The target is a DUF5983 family protein from Serratia: MGKIKMAELSKLALAVPSCKMAVISTAHVLERDSELLPTLSWDKQEEEGLNWLVCTGTGWIVLPHEAEDWAEVLVHCGVSESTIATITVLIDAGFDAVNFDVAASTIDGLPRYDW

The starting binder is a nanobody, numbered sequentially along its chain: QVQLVESGGGLVQAGGSLRLSCAASGSIASFILLGWYRQAPGKQREVVATSLKEGGTFYADSVKGRFTISRDNDKNTVDLQMNNLKPEDTADYYCRALRIYNGKSVLDYWGQGTQVTVSS

Every structure and binding outcome described here is a computed prediction rather than a measurement.

Is I100L+K104V predicted to make this nanobody a better binder? No, a worse one. In the parent sequence, at this point the starting binder, I100 in CDR3 rests against the target's V75 and E81, while K104 only grazes its E72, V75 and H76. The variant has no reliable placement on the target. Leucine branches differently from isoleucine and may fit less well, but the loss of the lysine could also matter.

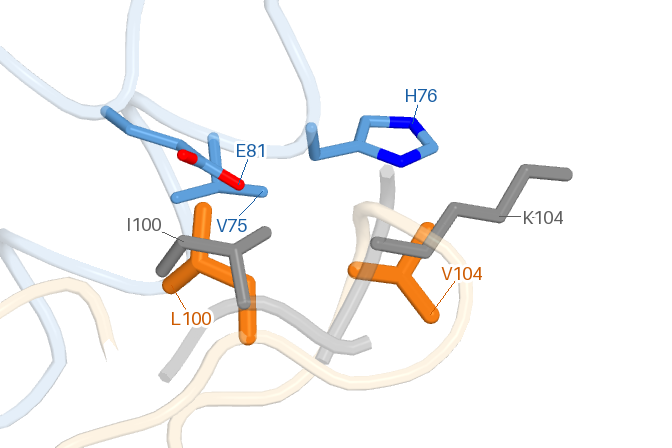
I100L+K104V beside target V75, H76 and E81, with old side chains in gray, new ones in orange and target residues in blue. Only one of the repeated predictions is pictured each time, with dashes for its possible hydrogen bonds; the description keeps to bonds found in a majority of the models.

Predicted gain, loss or no change from I100F+S105A? Loss. An aromatic ring replaces the binder's I100, and its S105, which brushes target V75, loses a hydroxyl. No dependable complex emerges. The ring may be too bulky for the space by target V75 and E81, though neither substitution is tried alone.

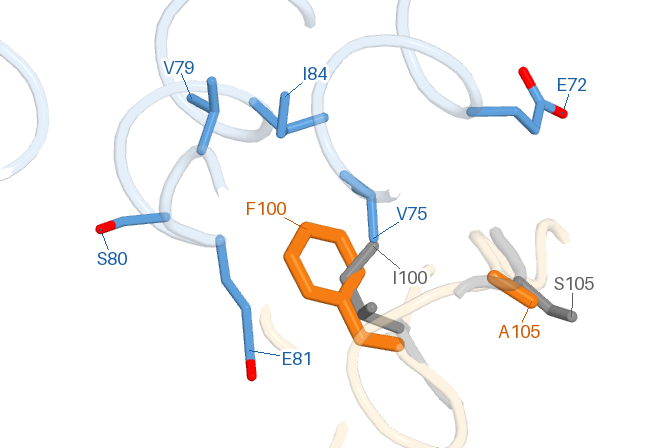
I100F+S105A with target E72, V75, V79, S80, E81 and I84.

Is the binder expected to bind the target better with E54V+I100V? No, worse. E54 in CDR2 lies against target P111 and hydrogen-bonds to target Y113, a bond valine's side chain cannot make. I100V shortens the side chain that meets target V75 and E81. Either could contribute, but the variant's position is too uncertain to tell.

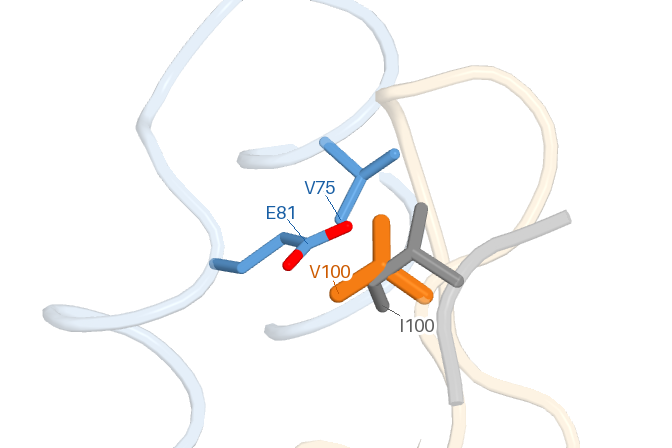
I100V, laid onto the parent's pose, with target V75 and E81.

Does the L33D+R96E variant enhance predicted binding to the target? No, it reduces it. L33 in CDR1 sits against target T88, and R96 in CDR3 forms a salt bridge with target D92. The variant finds no convincing pose, plausibly because it trades a nonpolar contact and a favorable charge pair for two acids near the acidic D92.

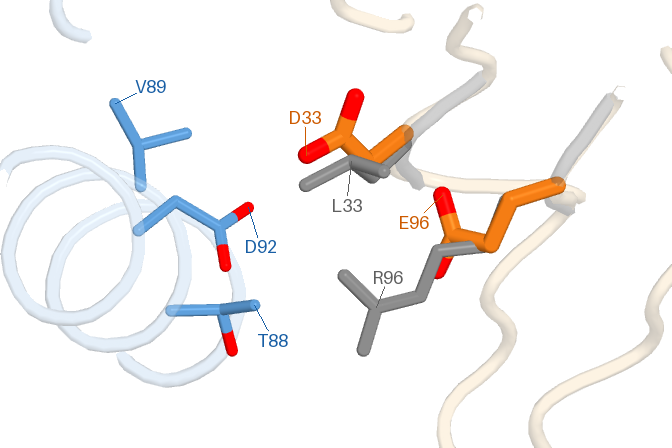
L33D+R96E, laid onto the parent's pose, with target T88, V89 and D92.

Would the L98F+V106A variant be preferred over the parent sequence for engaging the target? No, the parent is predicted to bind better. In CDR3, L98 just reaches target T88, and V106 covers target A71 and E72. Alanine would offer that helix less nonpolar surface, and phenylalanine may crowd the loop. With no settled pose, both explanations remain inferences.

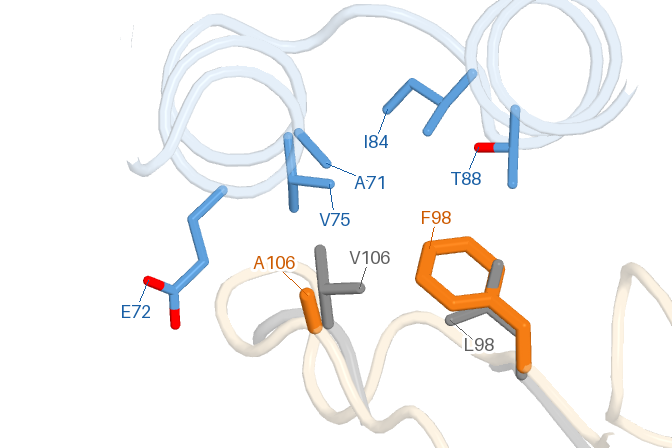
L98F+V106A with target A71, E72, V75, I84 and T88.

Does I32F+G55P make this a better binder in the prediction? No, a worse one, with no clear docking position. I32 in CDR1 lies against E81, I84 and A85 on a target helix, where a larger side chain may not fit. G55 in CDR2 skims target G109, and proline would restrict a backbone that glycine leaves flexible.

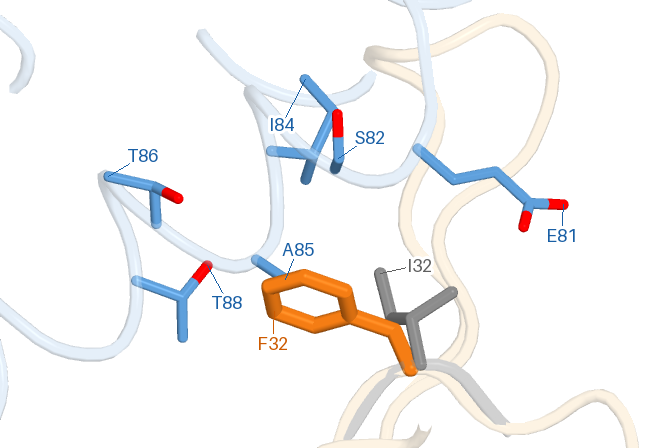
I32F, laid onto the parent's pose, with target E81, S82, I84, A85, T86 and T88.

Gain, loss or no change in computed binding from L33Y+E54S? Loss. Tyrosine puts a large ring where the binder's L33 meets target T88. Serine is polar, but may be too short to reach target P111 and Y113 as the binder's E54 does. The variant cannot be placed reliably, so the cause stays open.

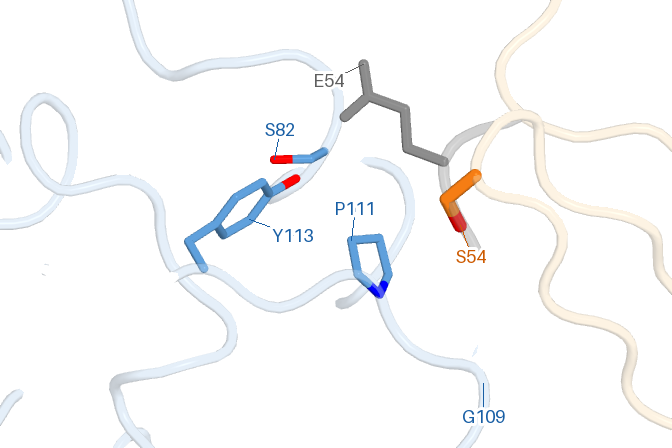
E54S, laid onto the parent's pose, with target S82, G109, P111 and Y113.

Is the target predicted to be bound better with I100V+G103Q? No, about the same, although the binder moves. In CDR3, I100 contacts target V75 and E81 and G103 grazes V75, whereas V100 lies against target G49 and L50. Q103 meets target W42 and N51, hydrogen-bonding to N51 through both backbone and side chain. The binder's K104 gains hydrogen bonds to target N51 and W52, and its V106 meets target V73. The new contacts seem only to offset those given up, and the parent sequence is kept.

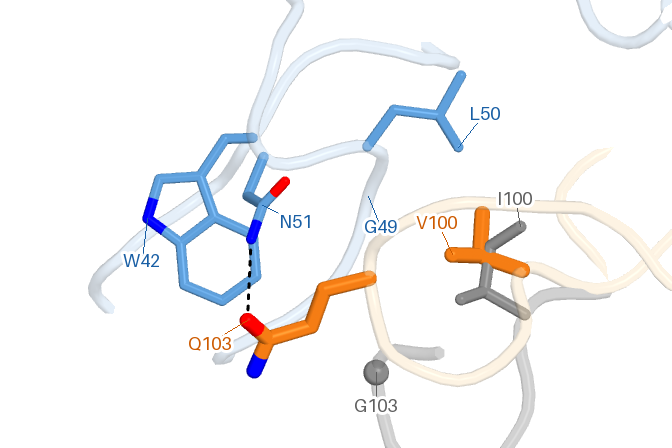
I100V+G103Q, with the old binder laid onto the new pose, beside target W42, G49, L50 and N51.

Does the G55S+I100L variant enhance modelled binding? No, it reduces it and leaves the pose unresolved. Serine adds a side chain where the binder's G55 passes target G109, and leucine again replaces its I100 against target V75 and E81. Both I100L variants lose ground, which suggests that shape matters here, although each carries a second substitution.

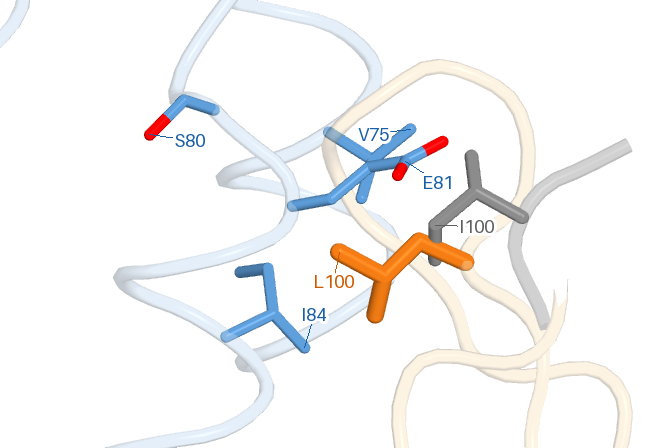
I100L, laid onto the parent's pose, with target V75, S80, E81 and I84.

Would I32L+L98Y be preferred over the parent sequence? No, the parent is expected to bind better. Leucine rearranges the binder side chain facing target E81, I84 and A85 without shrinking it, and tyrosine enlarges the one that brushes target T88. Crowding along this helix is possible, but there is no trustworthy pose to confirm it.

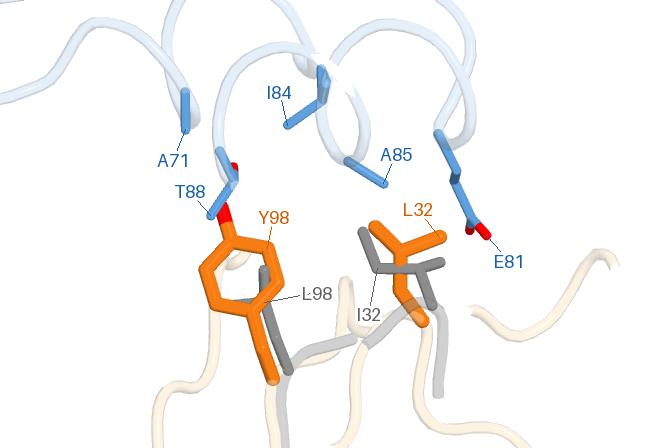
I32L+L98Y with target A71, E81, I84, A85 and T88.

Is E54A+L98R predicted to make a better binder? No, a worse one, again without a stable placement. Alanine cannot make the hydrogen bond from the binder's E54 to target Y113, and offers little to target P111. Arginine brings length and charge to position 98, whose leucine only lightly touches target T88. That light contact may understate the leucine's role, perhaps in shaping CDR3.

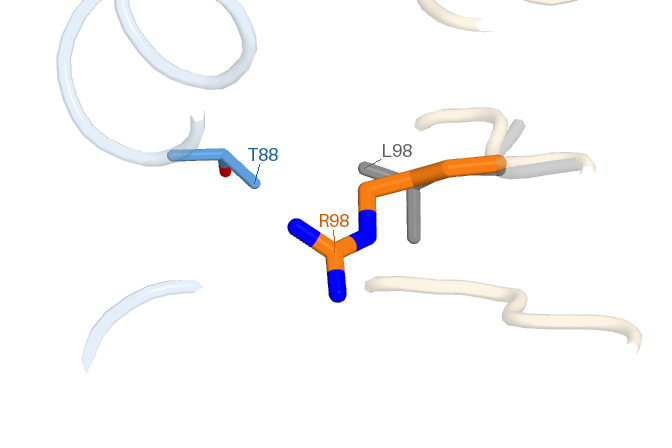
L98R, laid onto the parent's pose, with target T88.

Predicted gain, loss or no change from K53A+E54R? Probably a loss. Alanine removes the salt bridge between the binder's K53 and target E81, while arginine reverses the charge of the neighbor that meets target P111 and Y113. The pose is uncertain, and moving the positive charge one place along CDR2 does not appear to compensate.

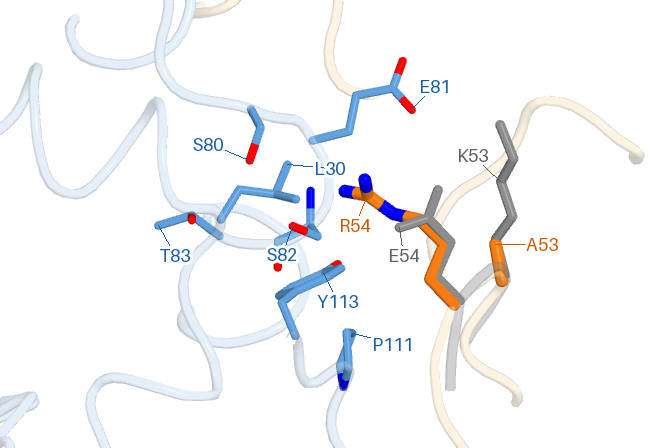
K53A+E54R, laid onto the parent's pose, with target L30, S80, E81, S82, T83, P111 and Y113.

Is the binder expected to bind the target better with I32A+L52M? Yes, far better. Where the binder's I32 touches target E81, I84 and A85, the smaller A32 touches only E81. In CDR2, L52 lies against target V89 and L110, whereas M52 reaches A85, T86 and P111. The binder shifts, bringing its L33 and T50 against target V89 and its framework V47 against target A93. Less bulk at 32 and a flexible chain at 52 may let it settle more fully along the helix, though their shares cannot be separated. This variant becomes the parent sequence.

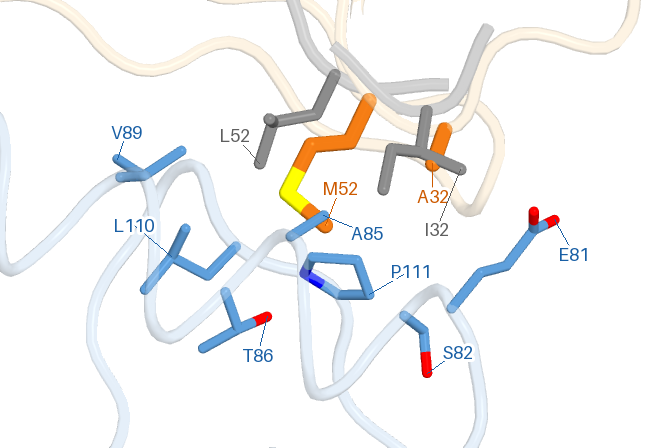
I32A+L52M with target E81, S82, A85, T86, V89, L110 and P111.

Does the Y101I+G103W variant enhance predicted binding? Yes, greatly. The binder's Y101 has no lasting contact, and I101 only brushes target V75. Its G103 grazes V75, whereas W103 makes a backbone-to-backbone hydrogen bond with that residue and lies against target C77 and G78. The broad ring appears to anchor CDR3 at the end of this helix, although isoleucine may also help. Both substitutions join I32A+L52M in the parent sequence.

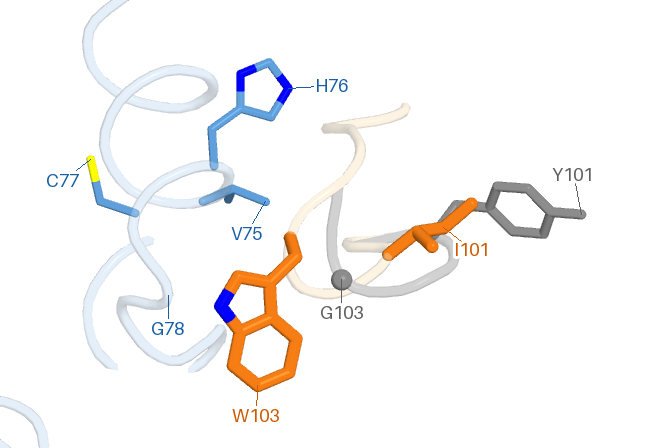
Y101I+G103W with target V75, H76, C77 and G78.

Would G55I+I100Y be preferred over this parent sequence? No, the parent is predicted to bind far better. The binder's G55 now skims target G109, L110 and P111, and its I100 nestles among target V75, E81 and I84. The variant has no credible pose, perhaps because both sites receive more bulk than they can hold.

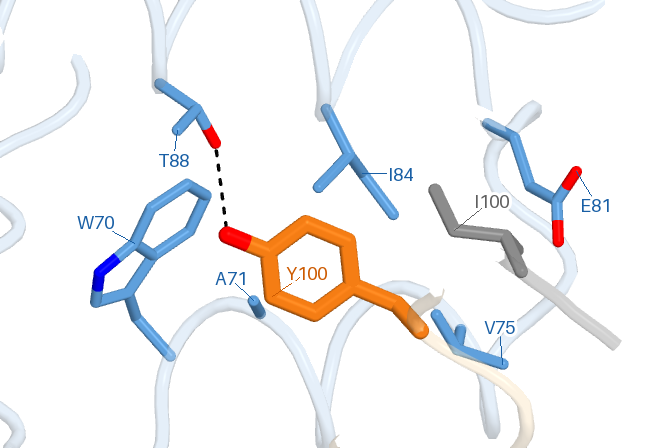
I100Y with target W70, A71, V75, E81, I84 and T88.

Does S30T+L98F make a better binder in the prediction? No, a far worse one, with no reliable placement. S30 in CDR1 only grazes target E81, as L98 does target T88, so these contacts explain little. Every larger residue tried at binder position 98 comes with a loss, hinting at limited room, though always alongside another substitution.

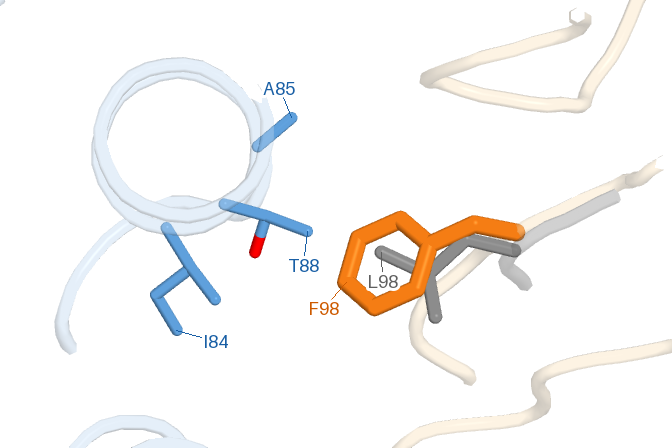
L98F with target I84, A85 and T88.

Gain, loss or no change in computed binding from F58W+I100V? A large loss. F58 in CDR2 lies against target V89, A93 and G109, a space tryptophan may overfill. Valine offers less to target V75, E81 and I84 than the binder's I100 does. No pose is dependable, and since I100V also appears in a variant that holds level in a different pose, it cannot simply be blamed.

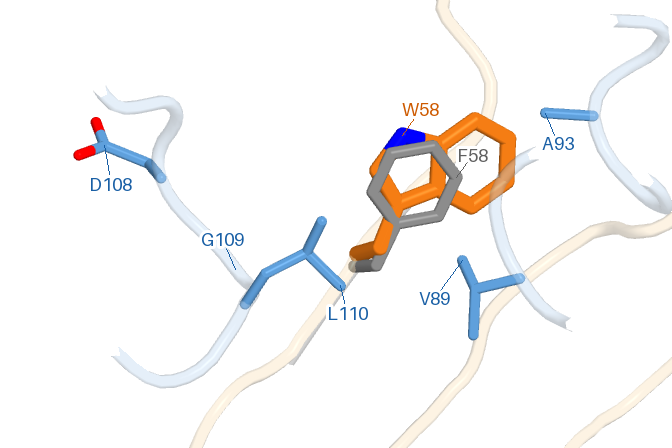
F58W, laid onto the parent's pose, with target V89, A93, D108, G109 and L110.

Is the target predicted to be bound better with A32M+G55S? No, far worse, and the docking position becomes unclear. Methionine restores bulk where the binder's A32 meets target E81, and serine replaces its glycine beside target G109, L110 and P111. The result fits a preference for small residues at both positions, without showing which matters more.

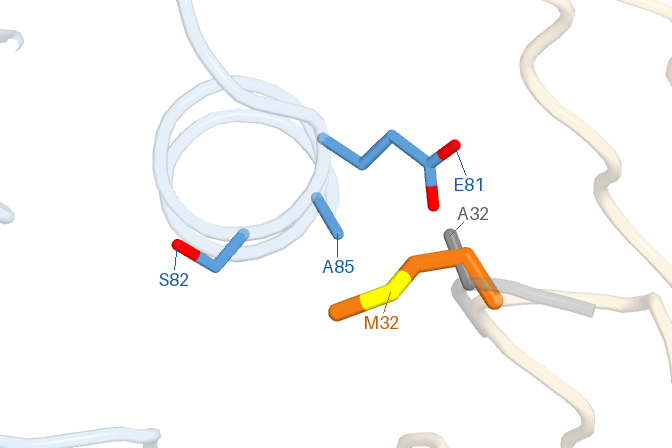
A32M with target E81, S82 and A85.

The best design overall carries I32A+L52M+Y101I+G103W and is predicted to bind far better than the starting nanobody, with a confidently modelled interface: QVQLVESGGGLVQAGGSLRLSCAASGSIASFALLGWYRQAPGKQREVVATSMKEGGTFYADSVKGRFTISRDNDKNTVDLQMNNLKPEDTADYYCRALRIINWKSVLDYWGQGTQVTVSS

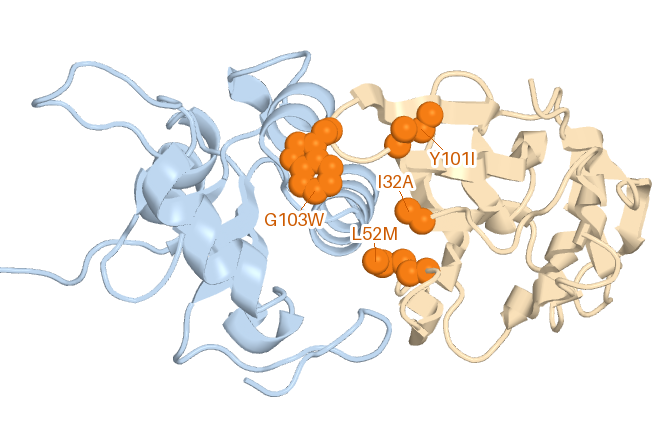
The whole final complex, with the target in pale blue, the binder in pale orange and side chains that differ from the start as orange spheres.

The predictions favor a binder that covers the target helix from E81 to A93 with mostly nonpolar side chains, flanked by positive charges. Binder K53 and R96 pair with target E81 and D92, and framework Y37 hydrogen-bonds to D92. Between them, small A32 meets E81, flexible M52 spans target S82, A85, T86 and P111, and binder L33, V47, T50 and F58 cover target T88, V89 and A93.

In CDR3, the favored residues are isoleucine at 100 against target V75, E81 and I84, valine at 106 against target A71, E72 and V75, and tryptophan at 103 over target C77 and G78. The backbone adds hydrogen bonds from binder W103 to target V75 and from binder K104 to target H76.

The predictions disfavor added bulk at binder positions 32, 55, 58, 98 and 100, acids at 33 and 96, and loss of the K53 salt bridge. No variant replacing the binder's E54 improves on its parent, although in the final complex this residue contacts target S82 and P111 uncomfortably close to the like-charged E81. Because the substitutions all come in pairs, each single-position preference remains an inference.